# Minibinder mutations against an HK97 gp10 family phage protein

The target was a phage protein of the HK97 gp10 family from Granulicella mallensis, possibly a single domain of it.

Target sequence: MPNEFSDLIAKLDALKGDALKKAERKALTEVGQIVKTAIVERTPVQSGVAEGLLKPGELAANIKAAVHIASDKSTTTGDVSSVTIGPGTAVTRSVANWVENGHANARATKGKKTTDPHPFIRPAQDATQQQAIDAYAATMTAEVTKALN

Starting binder: QPPYLRLAFGPEPDDDEDVDDILAKIEDAIKNGFGPINLRLLRRLLRRAIRTAKSKKEAFERVIEILEVFAKFFSFLREDLEKIKKKYKKSQ

Structure prediction before any mutation:
Amino acid sequence: MPNEFSDLIAKLDALKGDALKKAERKALTEVGQIVKTAIVERTPVQSGVAEGLLKPGELAANIKAAVHIASDKSTTTGDVSSVTIGPGTAVTRSVANWVENGHANARATKGKKTTDPHPFIRPAQDATQQQAIDAYAATMTAEVTKALN
Amino acid sequence: QPPYLRLAFGPEPDDDEDVDDILAKIEDAIKNGFGPINLRLLRRLLRRAIRTAKSKKEAFERVIEILEVFAKFFSFLREDLEKIKKKYKKSQ
Repeated sequence: MPNEFSDLIAKLDALKGDALKKAERKALTEVGQIVKTAIVERTPVQSGVAEGLLKPGELAANIKAAVHIASDKSTTTGDVSSVTIGPGTAVTRSVANWVENGHANARATKGKKTTDPHPFIRPAQDATQQQAIDAYAATMTAEVTKALN
Repeated sequence: QPPYLRLAFGPEPDDDEDVDDILAKIEDAIKNGFGPINLRLLRRLLRRAIRTAKSKKEAFERVIEILEVFAKFFSFLREDLEKIKKKYKKSQ
């Protein structure tokens, strides 16, 4: 290692492992809350497709953010840090899919065969894109600065 | 559209992928949407750039280029960037 870069590399070596994972968890948690809030704001209180499956407001109440932090040792494409925001139960995932994308029941023998899409997830992503990037960068910087003293 | 959003770091670059191409992808992902600003990648890129440089001058130029990209978003790197720039200027 050339001596000119040793201080820089040693500083970055101090960030690997638990300190970096902790920073990532906090930053992705904050991003998840920003996006979750935007989805909840756009989530319909009542939907015809939810009748008999969910109470009014139950879809919004079940929007969750879940953070995954990648292992230090994994370089495979499957183990990357992420946050996933959306319905937390199988029923709410099904209803969310039908609200977002519409519902076509090709096997229906009576009643409505289609329901128009009413997107609430994709618009939330679009509306929060820059805010999420900025929050991630700011939170990572703050947590790394604390870890480095 | 799945009934959820997943905001994830992109996959690690291939070992033979050019550093300039990797940096362009990172900068493009940051500018055009939430792509992962993967701080784990910084140390690996710096070590690769230093290891594969053909001269001390080239090592400095590559390190500065990498730090310029990451310091746009991680301001704690701005001091490190300026220190390296000063060392480079003195070494010429």

None of these binders was made or assayed, and all structures and binding effects are computed predictions.

## Candidate 1: R6K/F73Y

In the starting binder, the first template, strand residue R6 lay against target S82, and F73 in helix 3 touched target A137. Predicted affinity was essentially unchanged, so the template stayed. K6 still met S82, while Y73 shifted to target I133 and binder F74 picked up A137. Both conservative substitutions appeared tolerable together.

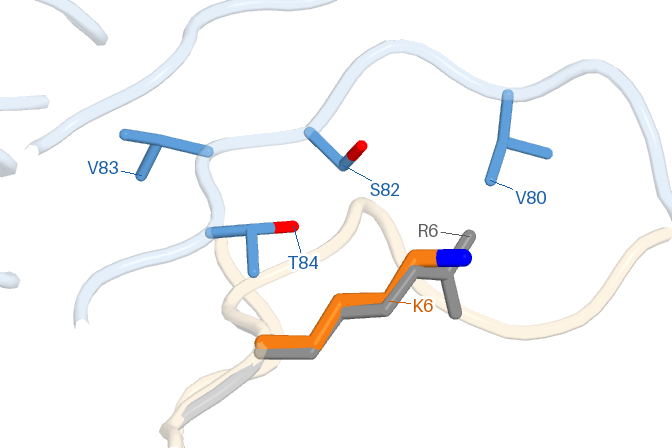
R6K near target S82 and T84, with the old side chain gray, the new one orange and target residues blue. Each close-up shows one of several predicted models, with close polar atoms joined by dashes; the discussion ignores those that don't recur across predictions.

## Candidate 2: R40Y/F76R

Binder R40, in helix 2, touched target L20 and A70, formed a salt bridge with E24 and hydrogen-bonded to the A70 and S71 backbone. F76, in helix 4, rested on target T141, V144 and L148. The pair gave a large predicted loss and was discarded. The model could not place this binder reliably. Removing a salt bridge and putting charge on a largely nonpolar patch could each have contributed.

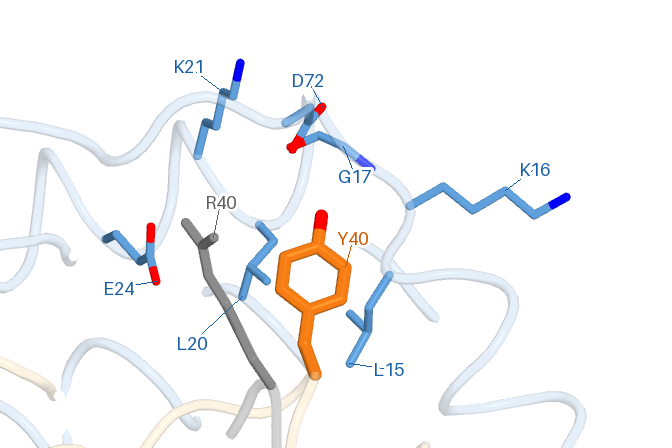
R40Y with target L20, K21, E24 and D72.

## Candidate 3: E12A/L39R

The binder's loop residue E12 touched target T75, and L39 in helix 2 sat against target L20 and M140. This candidate was much less likely to bind, by the model, and was dropped. A12 only grazed target T77 and V80, R39 met target L15 and L20, and binder F9 lost its backbone hydrogen bonding to target S81. Charge among nonpolar residues was a plausible cause, though L39R was not tried alone.

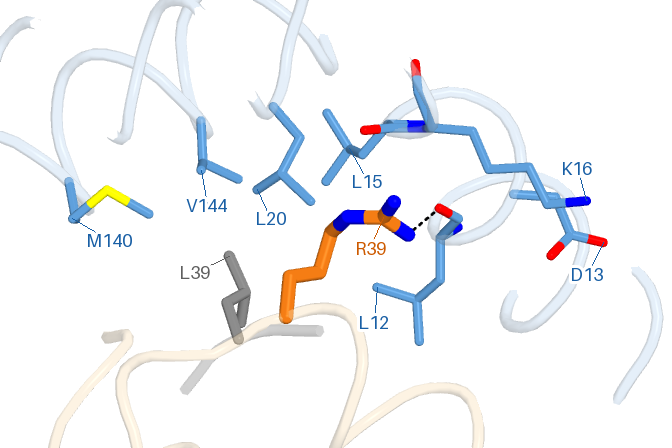
L39R among target L12, L15, L20 and M140.

## Candidate 4: L7W/L67N

Binder L7 paired its strand backbone with target V83 and touched V83 and I85, while L67 in helix 3 just brushed target L8. The mutations were expected to reduce affinity and were not kept. W7 preserved the pairing and reached target V31, Q129, A132 and I133, and N67 remained marginal. The indole may have been too bulky, or asparagine may have weakened the binder's own packing.

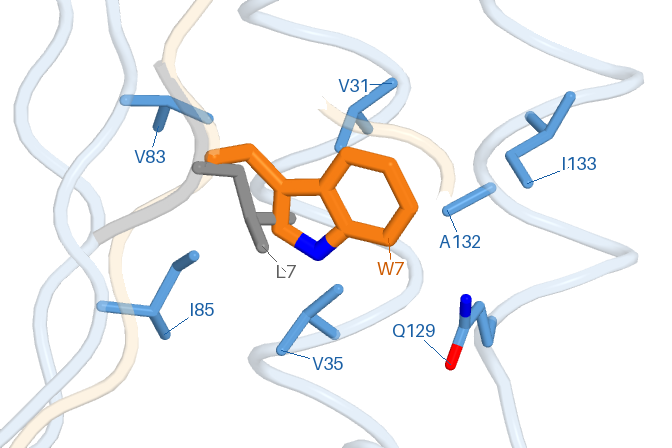
L7W beside target V31, V83, A132 and I133.

## Candidate 5: V19D/I84F

V19, in the binder's first helix, had no lasting target contact, and I84 in helix 4 lay on target F5 and L8. A predicted loss followed, leaving the template in place. D19 stayed off the interface and F84 kept the same partners, but binder K87 lost its hydrogen bond to the target E4 backbone. The ring may have displaced helix 4, or aspartate may have destabilized helix 1.

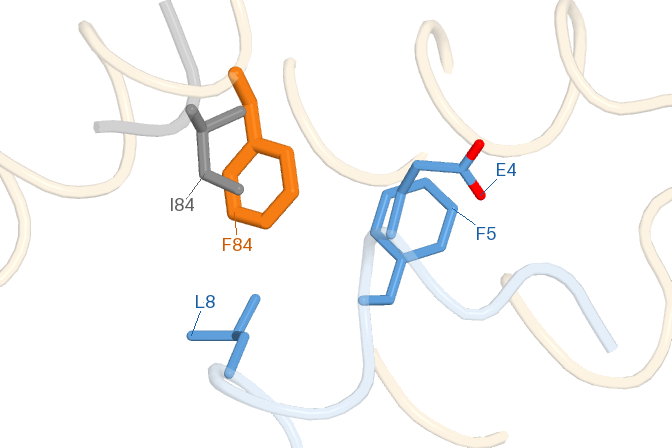
I84F next to target E4, F5 and L8.

## Candidate 6: R43K

Binder R43, in helix 2, touched target L12 and K16. Lysine left the expected affinity about level and was not adopted. K43 retained L12 and hydrogen-bonded to the target L15 backbone, suggesting that either long, basic side chain could serve.

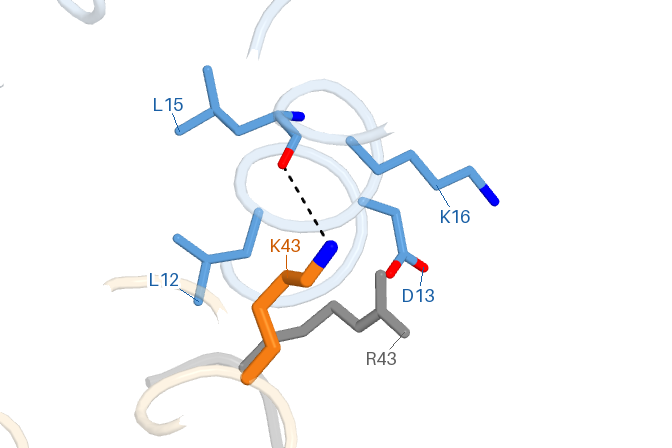
R43K with target L12, D13, L15 and K16.

## Candidate 7: F74Y/F76A

Binder F74, in the loop before helix 4, rested on target Y136 and M140, and F76 covered target T141, V144 and L148. The candidate was expected to be a weaker binder and was set aside. Y74 kept only M140, A76 touched only target T145, and the backbone pairing of binder F9 with target S81 disappeared. Reduced nonpolar coverage of this target helix probably contributed.

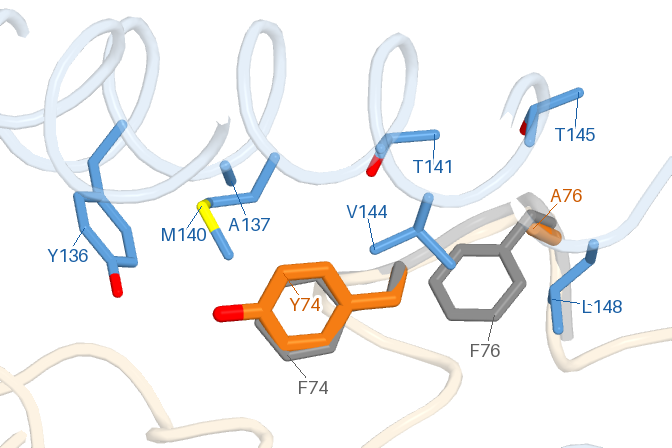
F74Y/F76A along target Y136, M140, T141, V144 and L148.

## Candidate 8: R6K/F9L

Binder R6 touched target S82. F9, in the loop after the strand, contacted target E24, S81 and Y136 and shared backbone hydrogen bonding with S81. The result was a predicted gain, and this candidate became the template. K6 and L9 kept the same partners, so the contacts did not explain it. Leucine may have fitted more comfortably, but neither mutation was tested alone.

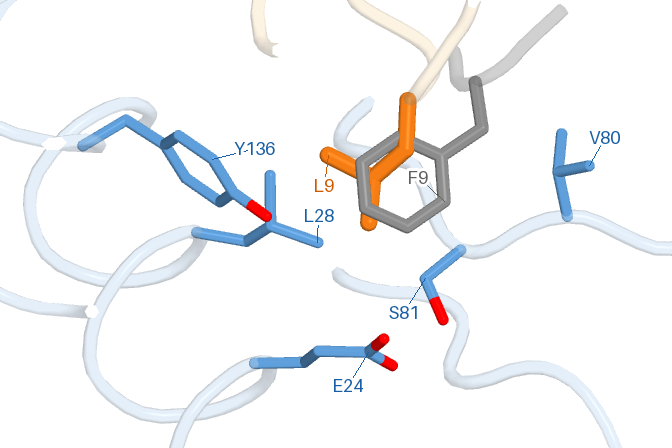
F9L near target E24, L28, S81 and Y136.

## Candidate 9: F74V/F76M

The binder's F74 and F76 lay along the target helix bearing Y136, M140 and V144. Replacing both made binding less likely, by the model, and the template was retained. V74 barely reached target M140 and T141, while M76 touched V144 and L148. As in candidate 7, this surface seemed to prefer the two phenylalanines.

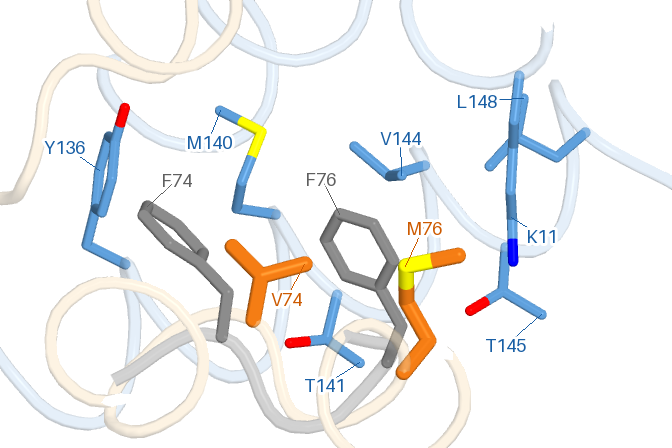
F74V/F76M facing target Y136, M140, V144 and L148.

## Candidate 10: L41R

Binder L41, in helix 2, made no consistent contact with the target. Arginine was expected to reduce affinity and was rejected. R41 found no partner either, and binder Q1 lost contact with target R122. The cause was unclear, though the leucine may have supported the binder's fold.

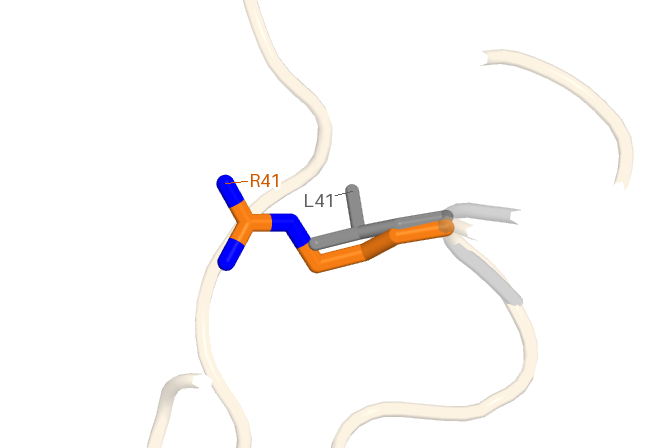
L41R, with no target residue near enough to be drawn.

## Candidate 11: L46M

L46, in the binder's helix 2, touched target L8. Methionine brought a predicted loss and was not carried forward. M46 reached target I9 and L12 as well as L8, so wider contact did not mean a better fit. Ordering its more flexible side chain may have cost more than it returned.

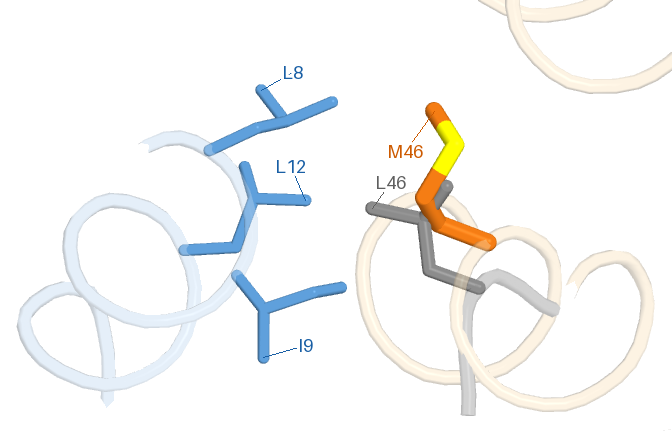
L46M against target L8, I9 and L12.

## Candidate 12: R47P/V63L

Binder R47, in helix 2, touched target I9 and formed a salt bridge with D13, while V63 in helix 3 met target F5. The model showed no clear change in binding, and the template stood. P47 left the interface and L63 stayed on F5. Binder R43 traded its salt bridge with target D13 for one with D72 and moved away from the like-charged K16, perhaps offsetting the lost contacts.

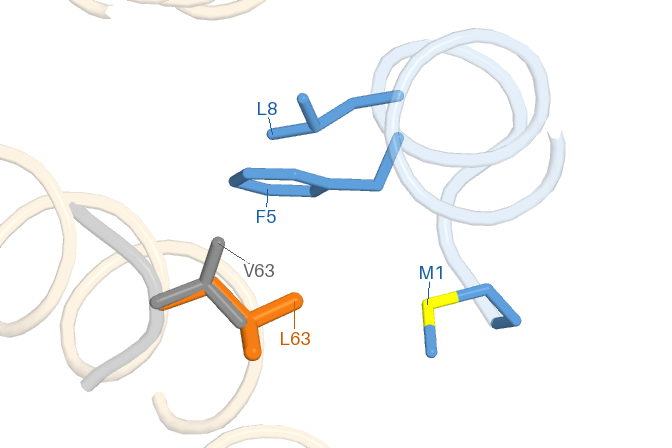
V63L beside target M1, F5 and L8.

## Candidate 13: L7M

In the template, strand residue L7 touched target V83 and paired with its backbone. Methionine was expected to enhance affinity, and this candidate became the template. M7 kept the pairing and reached target A132. Binder L5 gained contact with target I39, and the binder F34 backbone hydrogen-bonded to target Q129. A slender, flexible chain probably reached the target helix without the bulk of tryptophan.

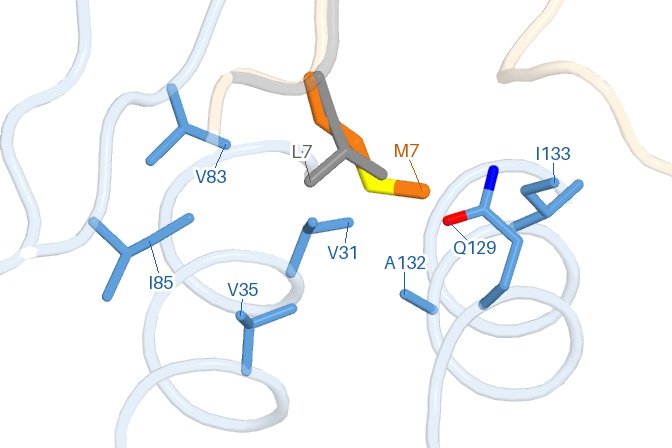
L7M among target V83, I85, Q129 and A132.

## Candidate 14: F34Y/R40E

The binder's loop residue F34 made a backbone hydrogen bond to target Q129, and R40 engaged target L20, E24, A70 and S71. The candidate was expected to be a far weaker binder and was discarded. Y34 had no stable contact, and E40 only skimmed L20. Glutamate could replace neither the salt bridge nor arginine's hydrogen bonds, making it the likelier cause, although the mutations were not separated.

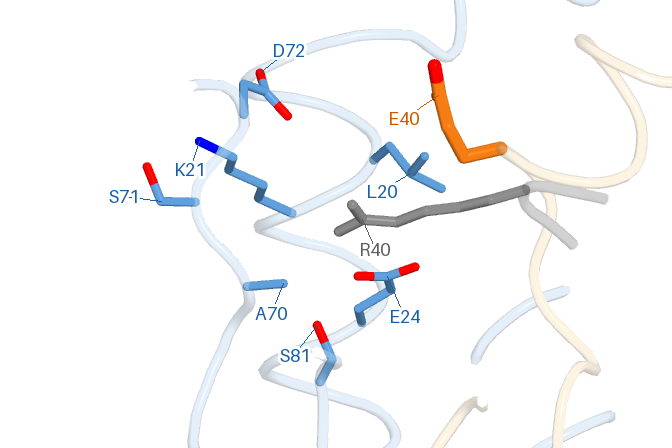
R40E near target L20, E24, A70 and S71.

## Candidate 15: I37F

Binder I37, in the loop before helix 2, lightly touched target Y136. By the model, phenylalanine made the design less likely to bind, and it was dropped. F37 lay on target I133 and Y136 and gained a backbone hydrogen bond to Y136. However, binder L5, F34 and P36 lost their contacts with target I39, Q129 and Y136, respectively, suggesting that the ring had shifted its neighbors.

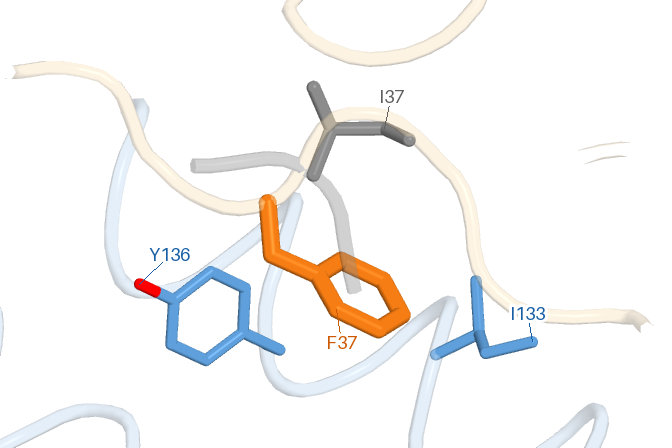
I37F with target I133 and Y136.

## Candidate 16: L39F

In the template, L39 of helix 2 touched target M140. This single mutation produced a large predicted loss and was not kept. F39 contacted target L12, L15, L20 and M140, but binder M7 lost target A132 and binder F34 lost its hydrogen bond to target Q129. Together with L39R, this suggested a site with little room for anything larger than leucine.

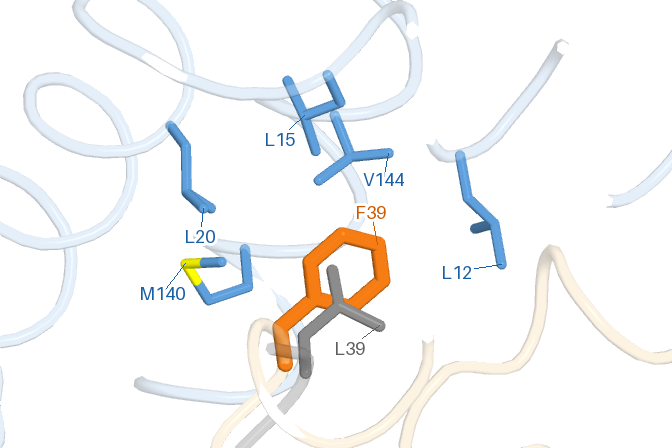
L39F surrounded by target L12, L15, L20, M140 and V144.

## The resulting design

Candidate 13, carrying R6K/L7M/F9L, was the best overall, with a confidently modelled interface and a large predicted gain over the start.

Final binder: QPPYLKMALGPEPDDDEDVDDILAKIEDAIKNGFGPINLRLLRRLLRRAIRTAKSKKEAFERVIEILEVFAKFFSFLREDLEKIKKKYKKSQ

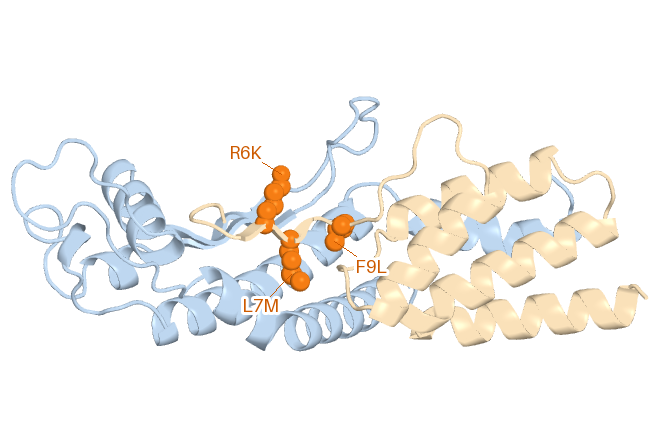
The final complex, with the target pale blue, the binder pale orange and the mutated side chains as orange spheres.

## What the predictions favored

The predictions favored a binder strand whose residues 5, 7 and 9 paired with the target backbone at I85, V83 and S81. The best version had methionine at 7 and leucine at 9, while position 6 accepted arginine or lysine.

On the binder's helical side, the model preferred leucine at 39 against target M140, and leucine at 46 and isoleucine at 84 against the target's first helix. It also favored keeping arginine at 40, facing target E24, and phenylalanines at 74 and 76 along target Y136 to V144, though those residues were only changed in paired mutations. Positions 43, 47, 63 and 73 appeared more forgiving.

The predictions argued against extra bulk at binder positions 37 and 39 and, less certainly, against aromatic rings at 7 and 84 or charge at 39 and 76. They also favored keeping L41, even though it lay off the interface. Side chains that touched more of the target often lowered predicted affinity, so fit appeared to matter more than reach.